User: The site on this AMP-binding enzyme from Actinomycetes mixes exposed nonpolar side chains with acidic groups and open loop backbone. A binder has to cover the greasy parts without stranding polar groups away from water. How does a 78-residue minibinder approach that?

Target sequence: MNIYPQEIEDVLTLHPEVYDVAVIGVPDPEMGEQVKAVVQTPDGVEGSPELAAELLEFVRERIARYKAPRSVDFTDQLPRSATGKLVKGELRARYTEPATA

Starting binder: SREEFRRRVRQFLEKVRFVVAHSAEYSRRRRRRFVRFLFRRAAELERSLSEDDAASRRRLEEARRLLEEERRRIEAEQ

Predicted structure:
């Protein structure tokens, strides 16, 4: 799958309620994989479906439609090492955990 | 790393310029909150600033000037 993590991240980081962001491919039942943006908001800002929709529109207004992520999720903290590198395995694991029910 | 820090500072100034240029798209309350978040982030970056990194210092100073101007504009609207 072709994804454009840096291009999407560069756009989303312009939004004032995006403190940090990582773009990854995650499992999707329908397409096998989808592009997801995982956003850390500033302290005091709660993620919401309304903010997620706003961020998706923000991206779609600024890059080619086919490059935009399919979805936006929120986290309190992205898994980065002490050097600032995203620990992709840890982030992906949050989205591949099977349902326990 | 020094290159990663300089990139973060450049991106931060770009973000501040973008927010100020597009402030009319947001309510006064949201703009106040954005400015507060951006001042906090500026302070975080300044704590990591090396004294011999004049370019980053200049960029952070410019970002603060823009934020101070935006804060004054928001206050003047009320």

Expert: All structures and binding effects here are computed, not measured. The binder's first helix lies against target Thr13, Leu14, Pro16 and Phe58. Its second meets target Pro16, Tyr19, Pro42 and Val45, and offers arginines to target Glu17 and Glu54. Each mutant is compared with the template, meaning the best design so far.

User: How do Lys15→Glu and Phe34→Lys affect the favourability of binding?

Expert: Binder Lys15 hydrogen-bonds to the backbone of target Thr13, His15 and Val18, while Phe34 covers target Pro16 and Glu17. Predicted favourability drops sharply, and no reliable binding position emerges. Glutamate probably suits backbone carbonyls poorly, and lysine lacks a ring to lay against proline.

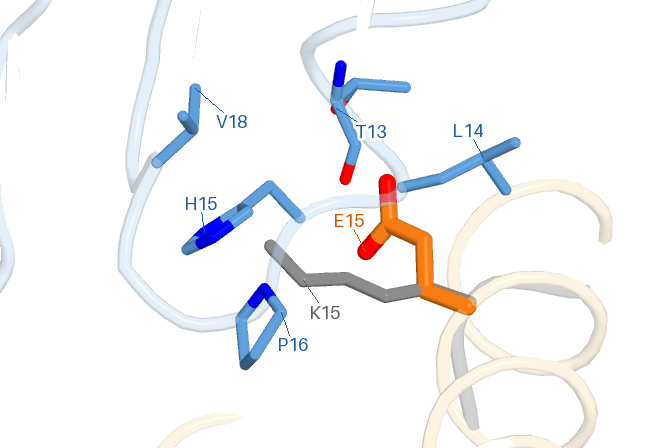
Lys15→Glu is overlaid on the template pose near target Thr13, His15 and Val18, with the old side chain gray, the new one orange and target residues blue. Dashes in these pictures mark polar contacts in a single prediction; the discussion ignores those that don't recur across predictions.

User: After Glu4→Tyr and Phe34→Leu, how well does it bind?

Expert: Binder Glu4 has no lasting contact, and Phe34 rests on target Pro16 and Glu17. The mutant is predicted to bind far less well. Tyr4 hydrogen-bonds to the backbone of target Gly84, but Leu34 keeps only target Pro16, and binder Glu14 and Val19 lose their contacts. Leucine may cover this loop too sparsely.

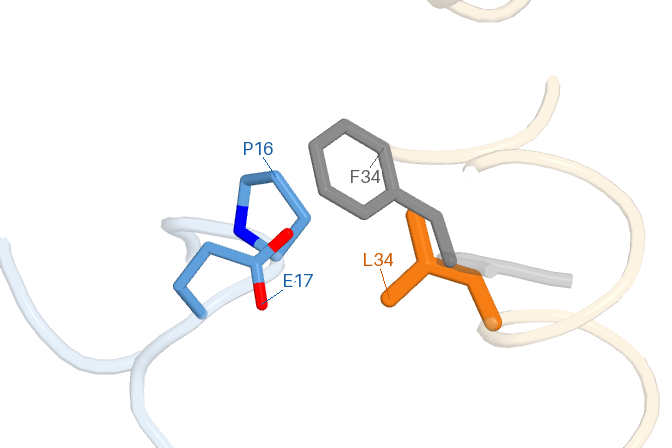
Phe34→Leu is shown beside target Pro16 and Glu17.

User: Would Lys15→Tyr and Phe18→Leu give a firmer hold?

Expert: Binder Lys15 bonds to the target backbone, and Phe18 lies against target Leu14, Phe58 and Arg62. The predicted hold is far less firm. With no trustworthy placement, the cause is uncertain, though a rigid tyrosine may not fit where flexible lysine does.

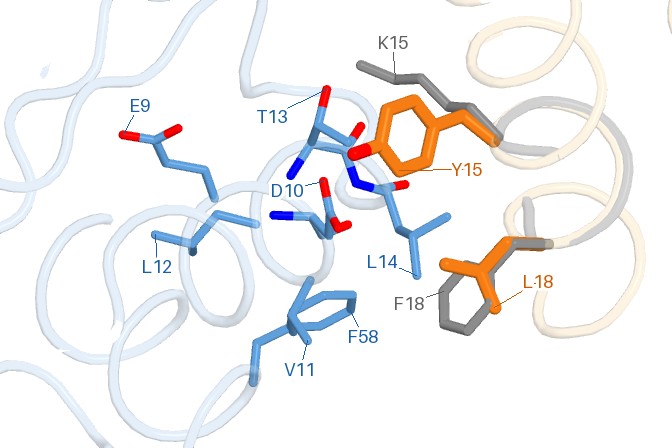
Lys15→Tyr and Phe18→Leu are overlaid on the template pose near target Thr13, Leu14 and Phe58.

User: Is binding enhanced by Lys15→Met and Phe37→Ile?

Expert: Binder Lys15 donates hydrogen bonds to the target backbone, and Phe37 touches target Pro42 and Val45. Predicted binding is greatly diminished. There is no dependable complex to explain why, and neither substitution can be blamed individually.

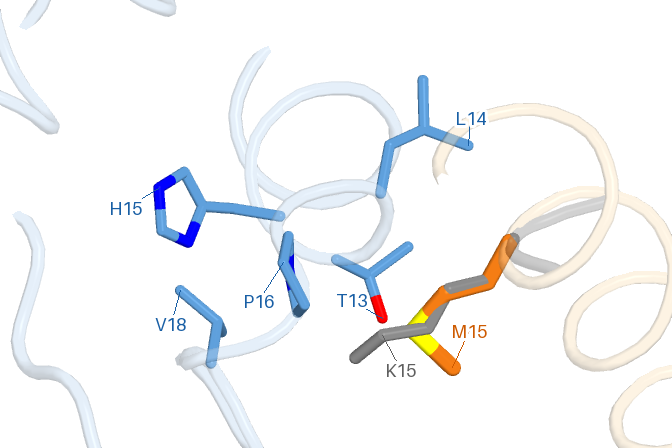
Lys15→Met is overlaid on the template pose near target Thr13, His15 and Val18.

User: What do Lys15→Met and Phe34→Tyr do to favourability?

Expert: Both original binder residues touch target Pro16, with the lysine also bonding to nearby backbone. Computed favourability goes far down, and the binder finds no clear position. In this template, there may be too little support elsewhere to offset the lost hydrogen bonds.

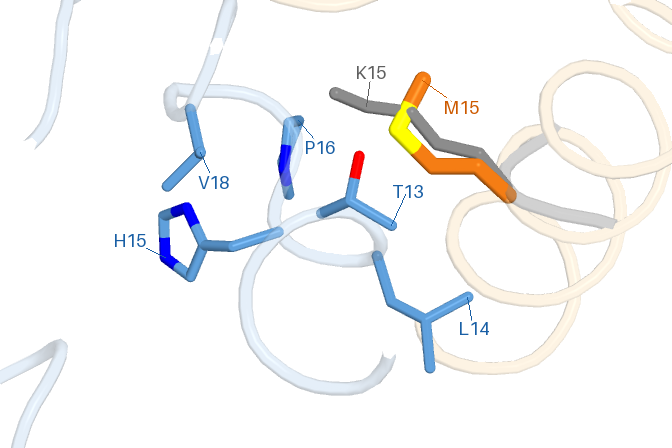
Lys15→Met is overlaid on the template pose beside target Leu14 and Pro16.

User: How well does it bind with Phe18→Trp and Arg33→Phe?

Expert: Binder Phe18 sits against target Leu14, Phe58 and Arg62, and Arg33 forms a salt bridge with target Glu17. Binding is expected to be much weaker, with no settled arrangement. Tryptophan may be too bulky there, and phenylalanine is a poor neighbour for a carboxylate.

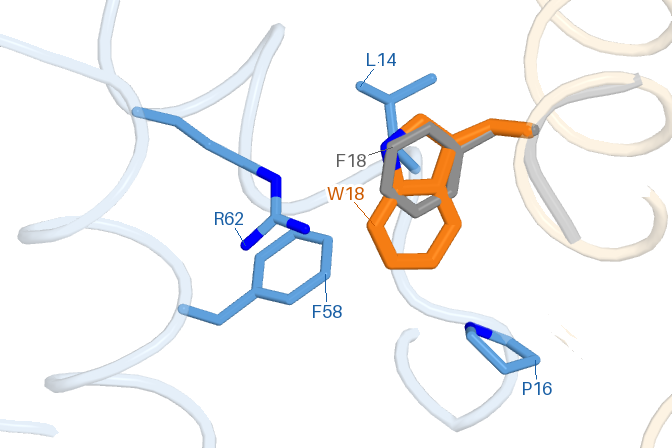
Phe18→Trp is overlaid on the template pose near target Leu14, Phe58 and Arg62.

User: Would it grip more firmly with Val19→Ile and Arg33→Trp?

Expert: Binder Val19 touches target Pro16, and Arg33 pairs with target Glu17. The modelled grip is far weaker, and its geometry is unresolved. Both substitutions add bulk beside the same target loop, so crowding is plausible.

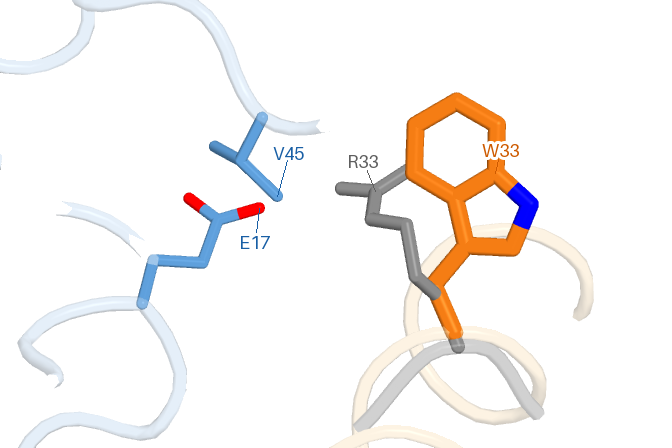
Arg33→Trp is shown with target Glu17 and Val45.

User: Do Phe34→Tyr and Arg41→Lys enhance binding?

Expert: Binder Phe34 covers target Pro16 and Glu17, while Arg41 only grazes target Tyr19. Predicted binding is diminished. Tyr34 keeps those contacts and adds a hydrogen bond to target Glu17, Lys41 remains marginal, and binder Lys15 slips off target Pro16. These small differences do not clearly explain the decline.

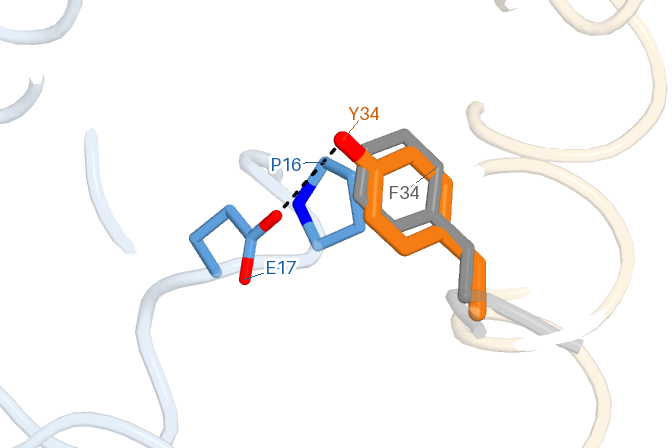
Phe34→Tyr is shown against target Pro16 and Glu17.

User: How does favourability respond to Arg30→Gln and Arg33→Gly?

Expert: Both binder arginines form salt bridges with target Glu17, and Arg30 also reaches target Glu54. Predicted favourability falls steeply, leaving no credible docking. Removing both charges probably leaves the acidic patch unmatched, and glycine may also loosen the helix.

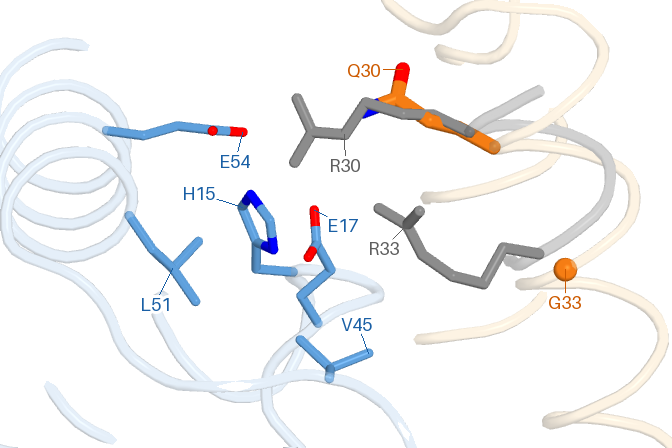
Arg30→Gln and Arg33→Gly are shown near target Glu17 and Glu54.

User: After Phe18→Asn and Arg33→Asn, how well does it bind?

Expert: Binder Phe18 contacts target Leu14, Phe58 and Arg62, and Arg33 pairs with target Glu17. It is predicted to bind about as well as before, and the template stays. Asn18 retains only target Leu14, while Asn33 makes no persistent contact. Apparently neither the ring nor that salt bridge is indispensable, and the earlier losses at these positions may reflect the particular replacements or their accompanying substitutions.

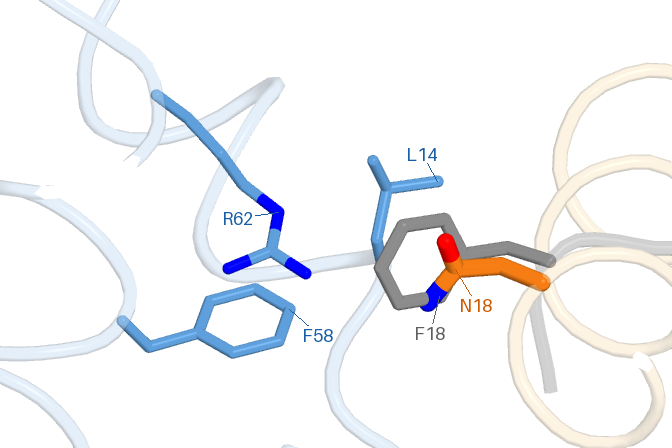
Phe18→Asn is shown with target Leu14, Phe58 and Arg62.

User: Would Gln11→Pro and Arg30→Leu tighten the hold?

Expert: Binder Gln11 brushes target Asp10, and Arg30 bridges target Glu17 and Glu54. The computed hold is much looser, without a well-defined complex. Proline probably disrupts the first helix, and leucine cannot pair with either acid.

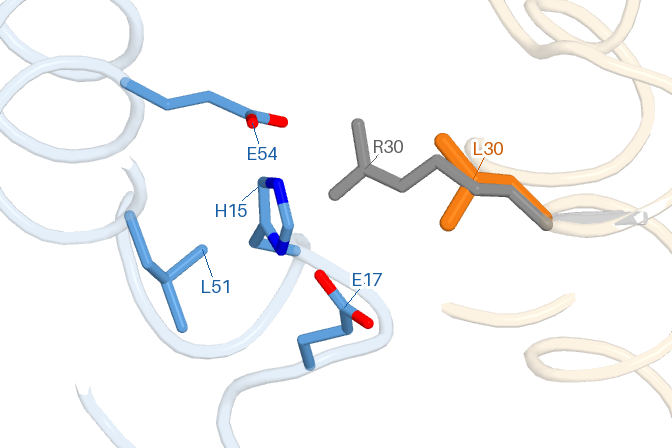
Arg30→Leu is overlaid on the template pose near target Glu17 and Glu54.

User: Is binding enhanced by Glu4→Tyr with Phe34→Tyr?

Expert: Binder Glu4 has no regular partner, and Phe34 lies over target Pro16 and Glu17. Predicted binding is enhanced, and this mutant becomes the template. Tyr4 rests against target Gly84 and Lys85, hydrogen-bonding to target Arg80 and the Gly84 backbone, which likely anchors the binder to an additional loop. Tyr34 stays on target Pro16. The earlier Tyr4 mutant differs only in having Leu34, so in this setting tyrosine is clearly preferred at position 34.

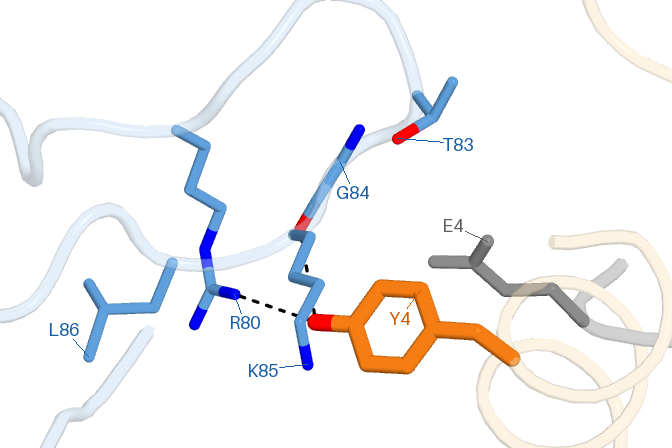
Glu4→Tyr is shown with target Arg80, Gly84 and Lys85.

User: How is favourability affected by Lys15→Glu and Arg41→Trp?

Expert: Binder Lys15 still bonds to the target backbone, and Arg41 now lies against target Tyr19 and hydrogen-bonds to its backbone. Modelled favourability goes down greatly, with no reliable placement. Glutamate again would face carbonyl oxygens, and tryptophan probably cannot reproduce arginine's flexible reach.

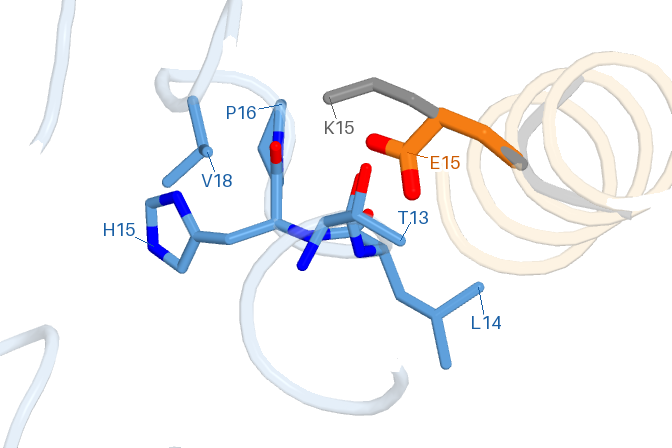
Lys15→Glu is overlaid on the template pose near target Thr13, His15 and Val18.

User: How well does it bind after Arg41→Ala and Glu44→Gln?

Expert: Binder Arg41 and Glu44 both hydrogen-bond to target Tyr19. The mutant is expected to bind less well. Ala41 hardly reaches that tyrosine, while Gln44 touches it and bonds to target Asp43. The binder shifts, and its Tyr4 trades the bond to target Gly84 for one to target Asp20. The new contacts seemingly fail to repay those lost.

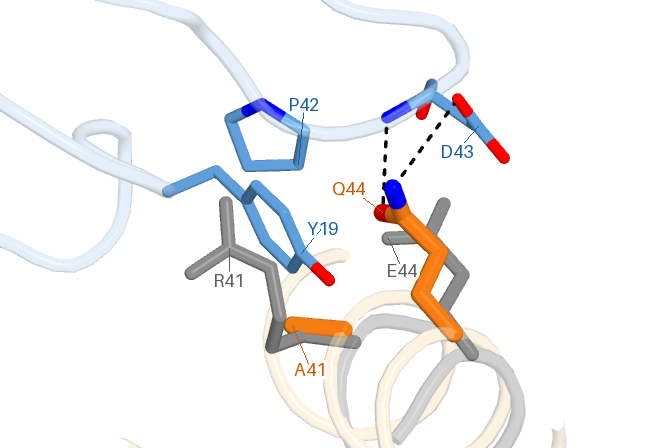
Arg41→Ala and Glu44→Gln are shown near target Tyr19 and Asp43, with the template overlaid on the new pose.

User: Would Lys15→Met and Glu70→Trp make it hold more firmly?

Expert: Binder Lys15 bonds to the backbone of target Thr13, His15 and Val18, while Glu70, in the third helix, has no stable target contact. The predicted hold is firmer, and both substitutions join the template. Met15 nestles against target Leu14 and Pro16, and Trp70 stays off the interface. The binder shifts, bringing its Ser1 to target Thr83. Methionine appears in much poorer mutants earlier, so its nonpolar contact may pay only with support such as binder Tyr4, though an indirect effect of Trp70 cannot be excluded.

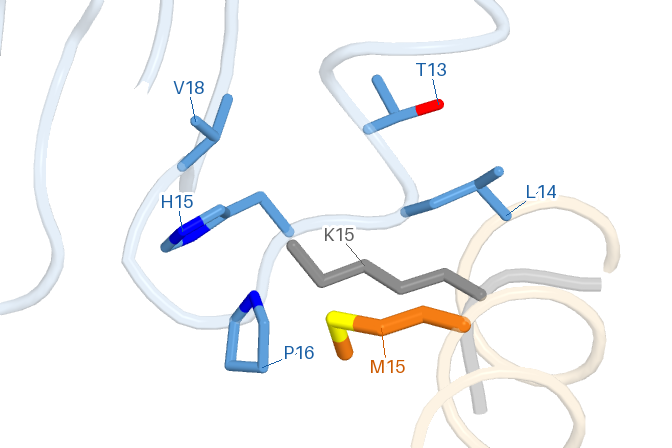
Lys15→Met is shown against target Leu14 and Pro16.

User: Do Tyr4→Phe and Arg8→Met enhance binding?

Expert: Binder Tyr4 touches target Arg80 and Gly84. Binder Arg8 forms a salt bridge with target Asp20 and bonds to the backbone of target Tyr19. Computed binding is severely diminished, with no convincing complex. Losing arginine's polar contacts is a plausible cause, but the tyrosine hydroxyl disappears too, and the effects cannot be separated.

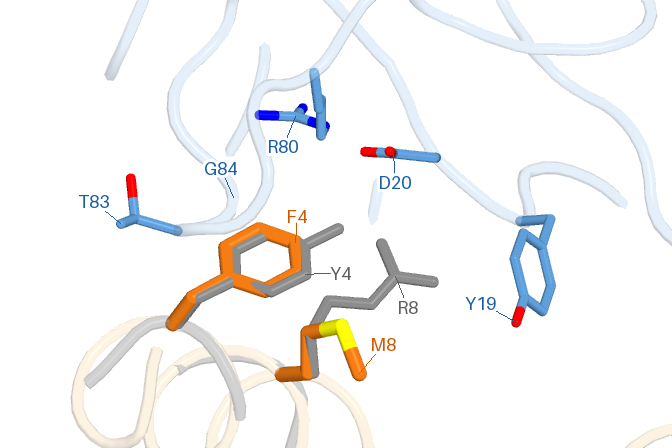
Tyr4→Phe and Arg8→Met are overlaid on the template pose near target Tyr19, Asp20, Arg80 and Gly84.

User: What happens to favourability with Arg32→Glu and Tyr34→Trp?

Expert: Binder Arg32 has no consistent target partner, while Tyr34 covers target Pro16 and hydrogen-bonds to target Glu17. Predicted favourability drops a long way, and the binding position is uncertain. Tryptophan may overfill the space, and added negative charge may be unwelcome near an acidic surface.

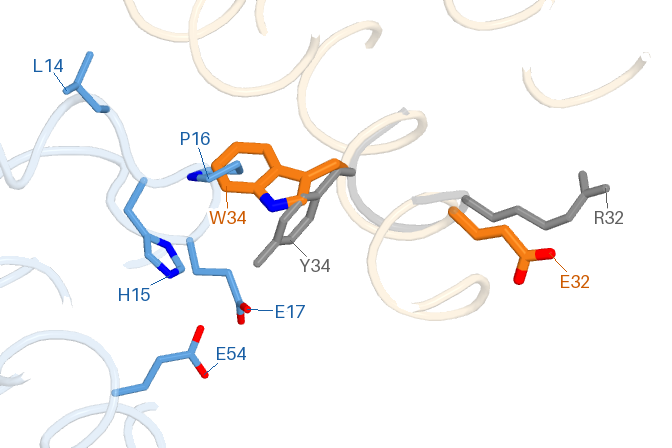
Arg32→Glu and Tyr34→Trp are overlaid on the template pose near target Pro16, Glu17 and Glu54.

User: After Phe37→Ile and Leu38→Ile, how well does it bind?

Expert: Binder Phe37 touches target Val45, and Leu38 touches target Pro16. It is predicted to bind better, making this the template. Ile37 contacts target Glu17 as well as Val45, and Ile38 keeps target Pro16. Elsewhere, binder Arg7 gains a bond to the backbone of target Gly84, while some other hydrogen bonds disappear. The branched side chains may seat the helix more snugly, although neither earns separate credit, and Ile37's poor showing alongside Met15 in the starting design suggests that context matters.

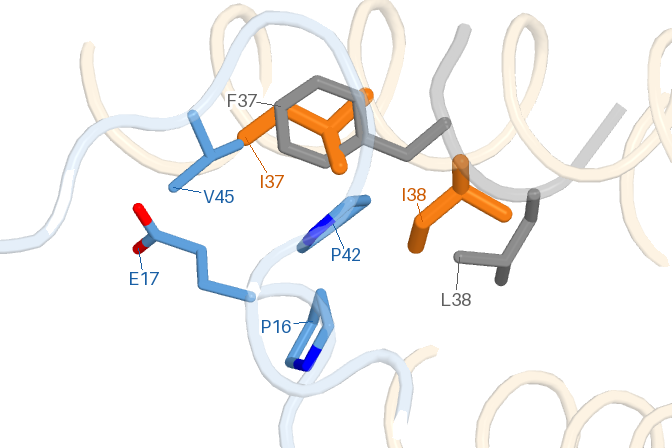
Phe37→Ile and Leu38→Ile are shown with target Pro16, Glu17 and Val45.

User: Which design is best overall, and what does this target want?

Expert: The best is the current template: SREYFRRRVRQFLEMVRFVVAHSAEYSRRRRRRYVRIIFRRAAELERSLSEDDAASRRRLEEARRLLEEWRRRIEAEQ

It carries Glu4→Tyr, Lys15→Met, Phe34→Tyr, Phe37→Ile, Leu38→Ile and Glu70→Trp. It is predicted to bind far better than the starting design, with a confidently modelled interface.

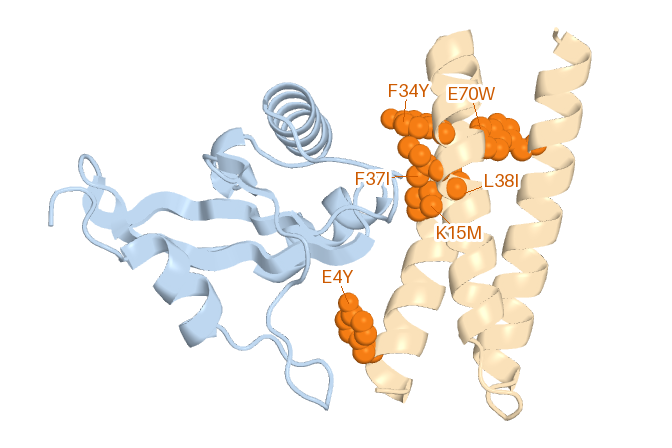
The whole final complex shows the target in pale blue and the binder in pale orange, with side chains that differ from the start as orange spheres.

The predictions favour a nonpolar centre around target Leu14 and Pro16, supplied by binder Met15, Val19, Ile38 and the ring of Tyr34, with Ile37 reaching target Val45. Around it they favour polar partners: binder Arg8 for target Asp20, Arg30 for target Glu54, and Arg41 for the backbone of target Pro16 and Val18. Tyrosine at binder position 4 extends the interface to target Arg80 and Gly84, and Met15 and Ile37 appear in improved designs only when it is present. Binder positions 18 and 33 tolerate asparagine together, while Trp70 has no evident interface role.

The predictions discourage glutamate or tyrosine at binder position 15, leucine, lysine or tryptophan at 34, tryptophan at 18, aromatics at 33, proline within the first helix, and replacing the arginines at 8, 30 or 41. Because the substitutions come in pairs, most of these warnings apply to combinations, and a side chain from a poor mutant can still belong in a better one.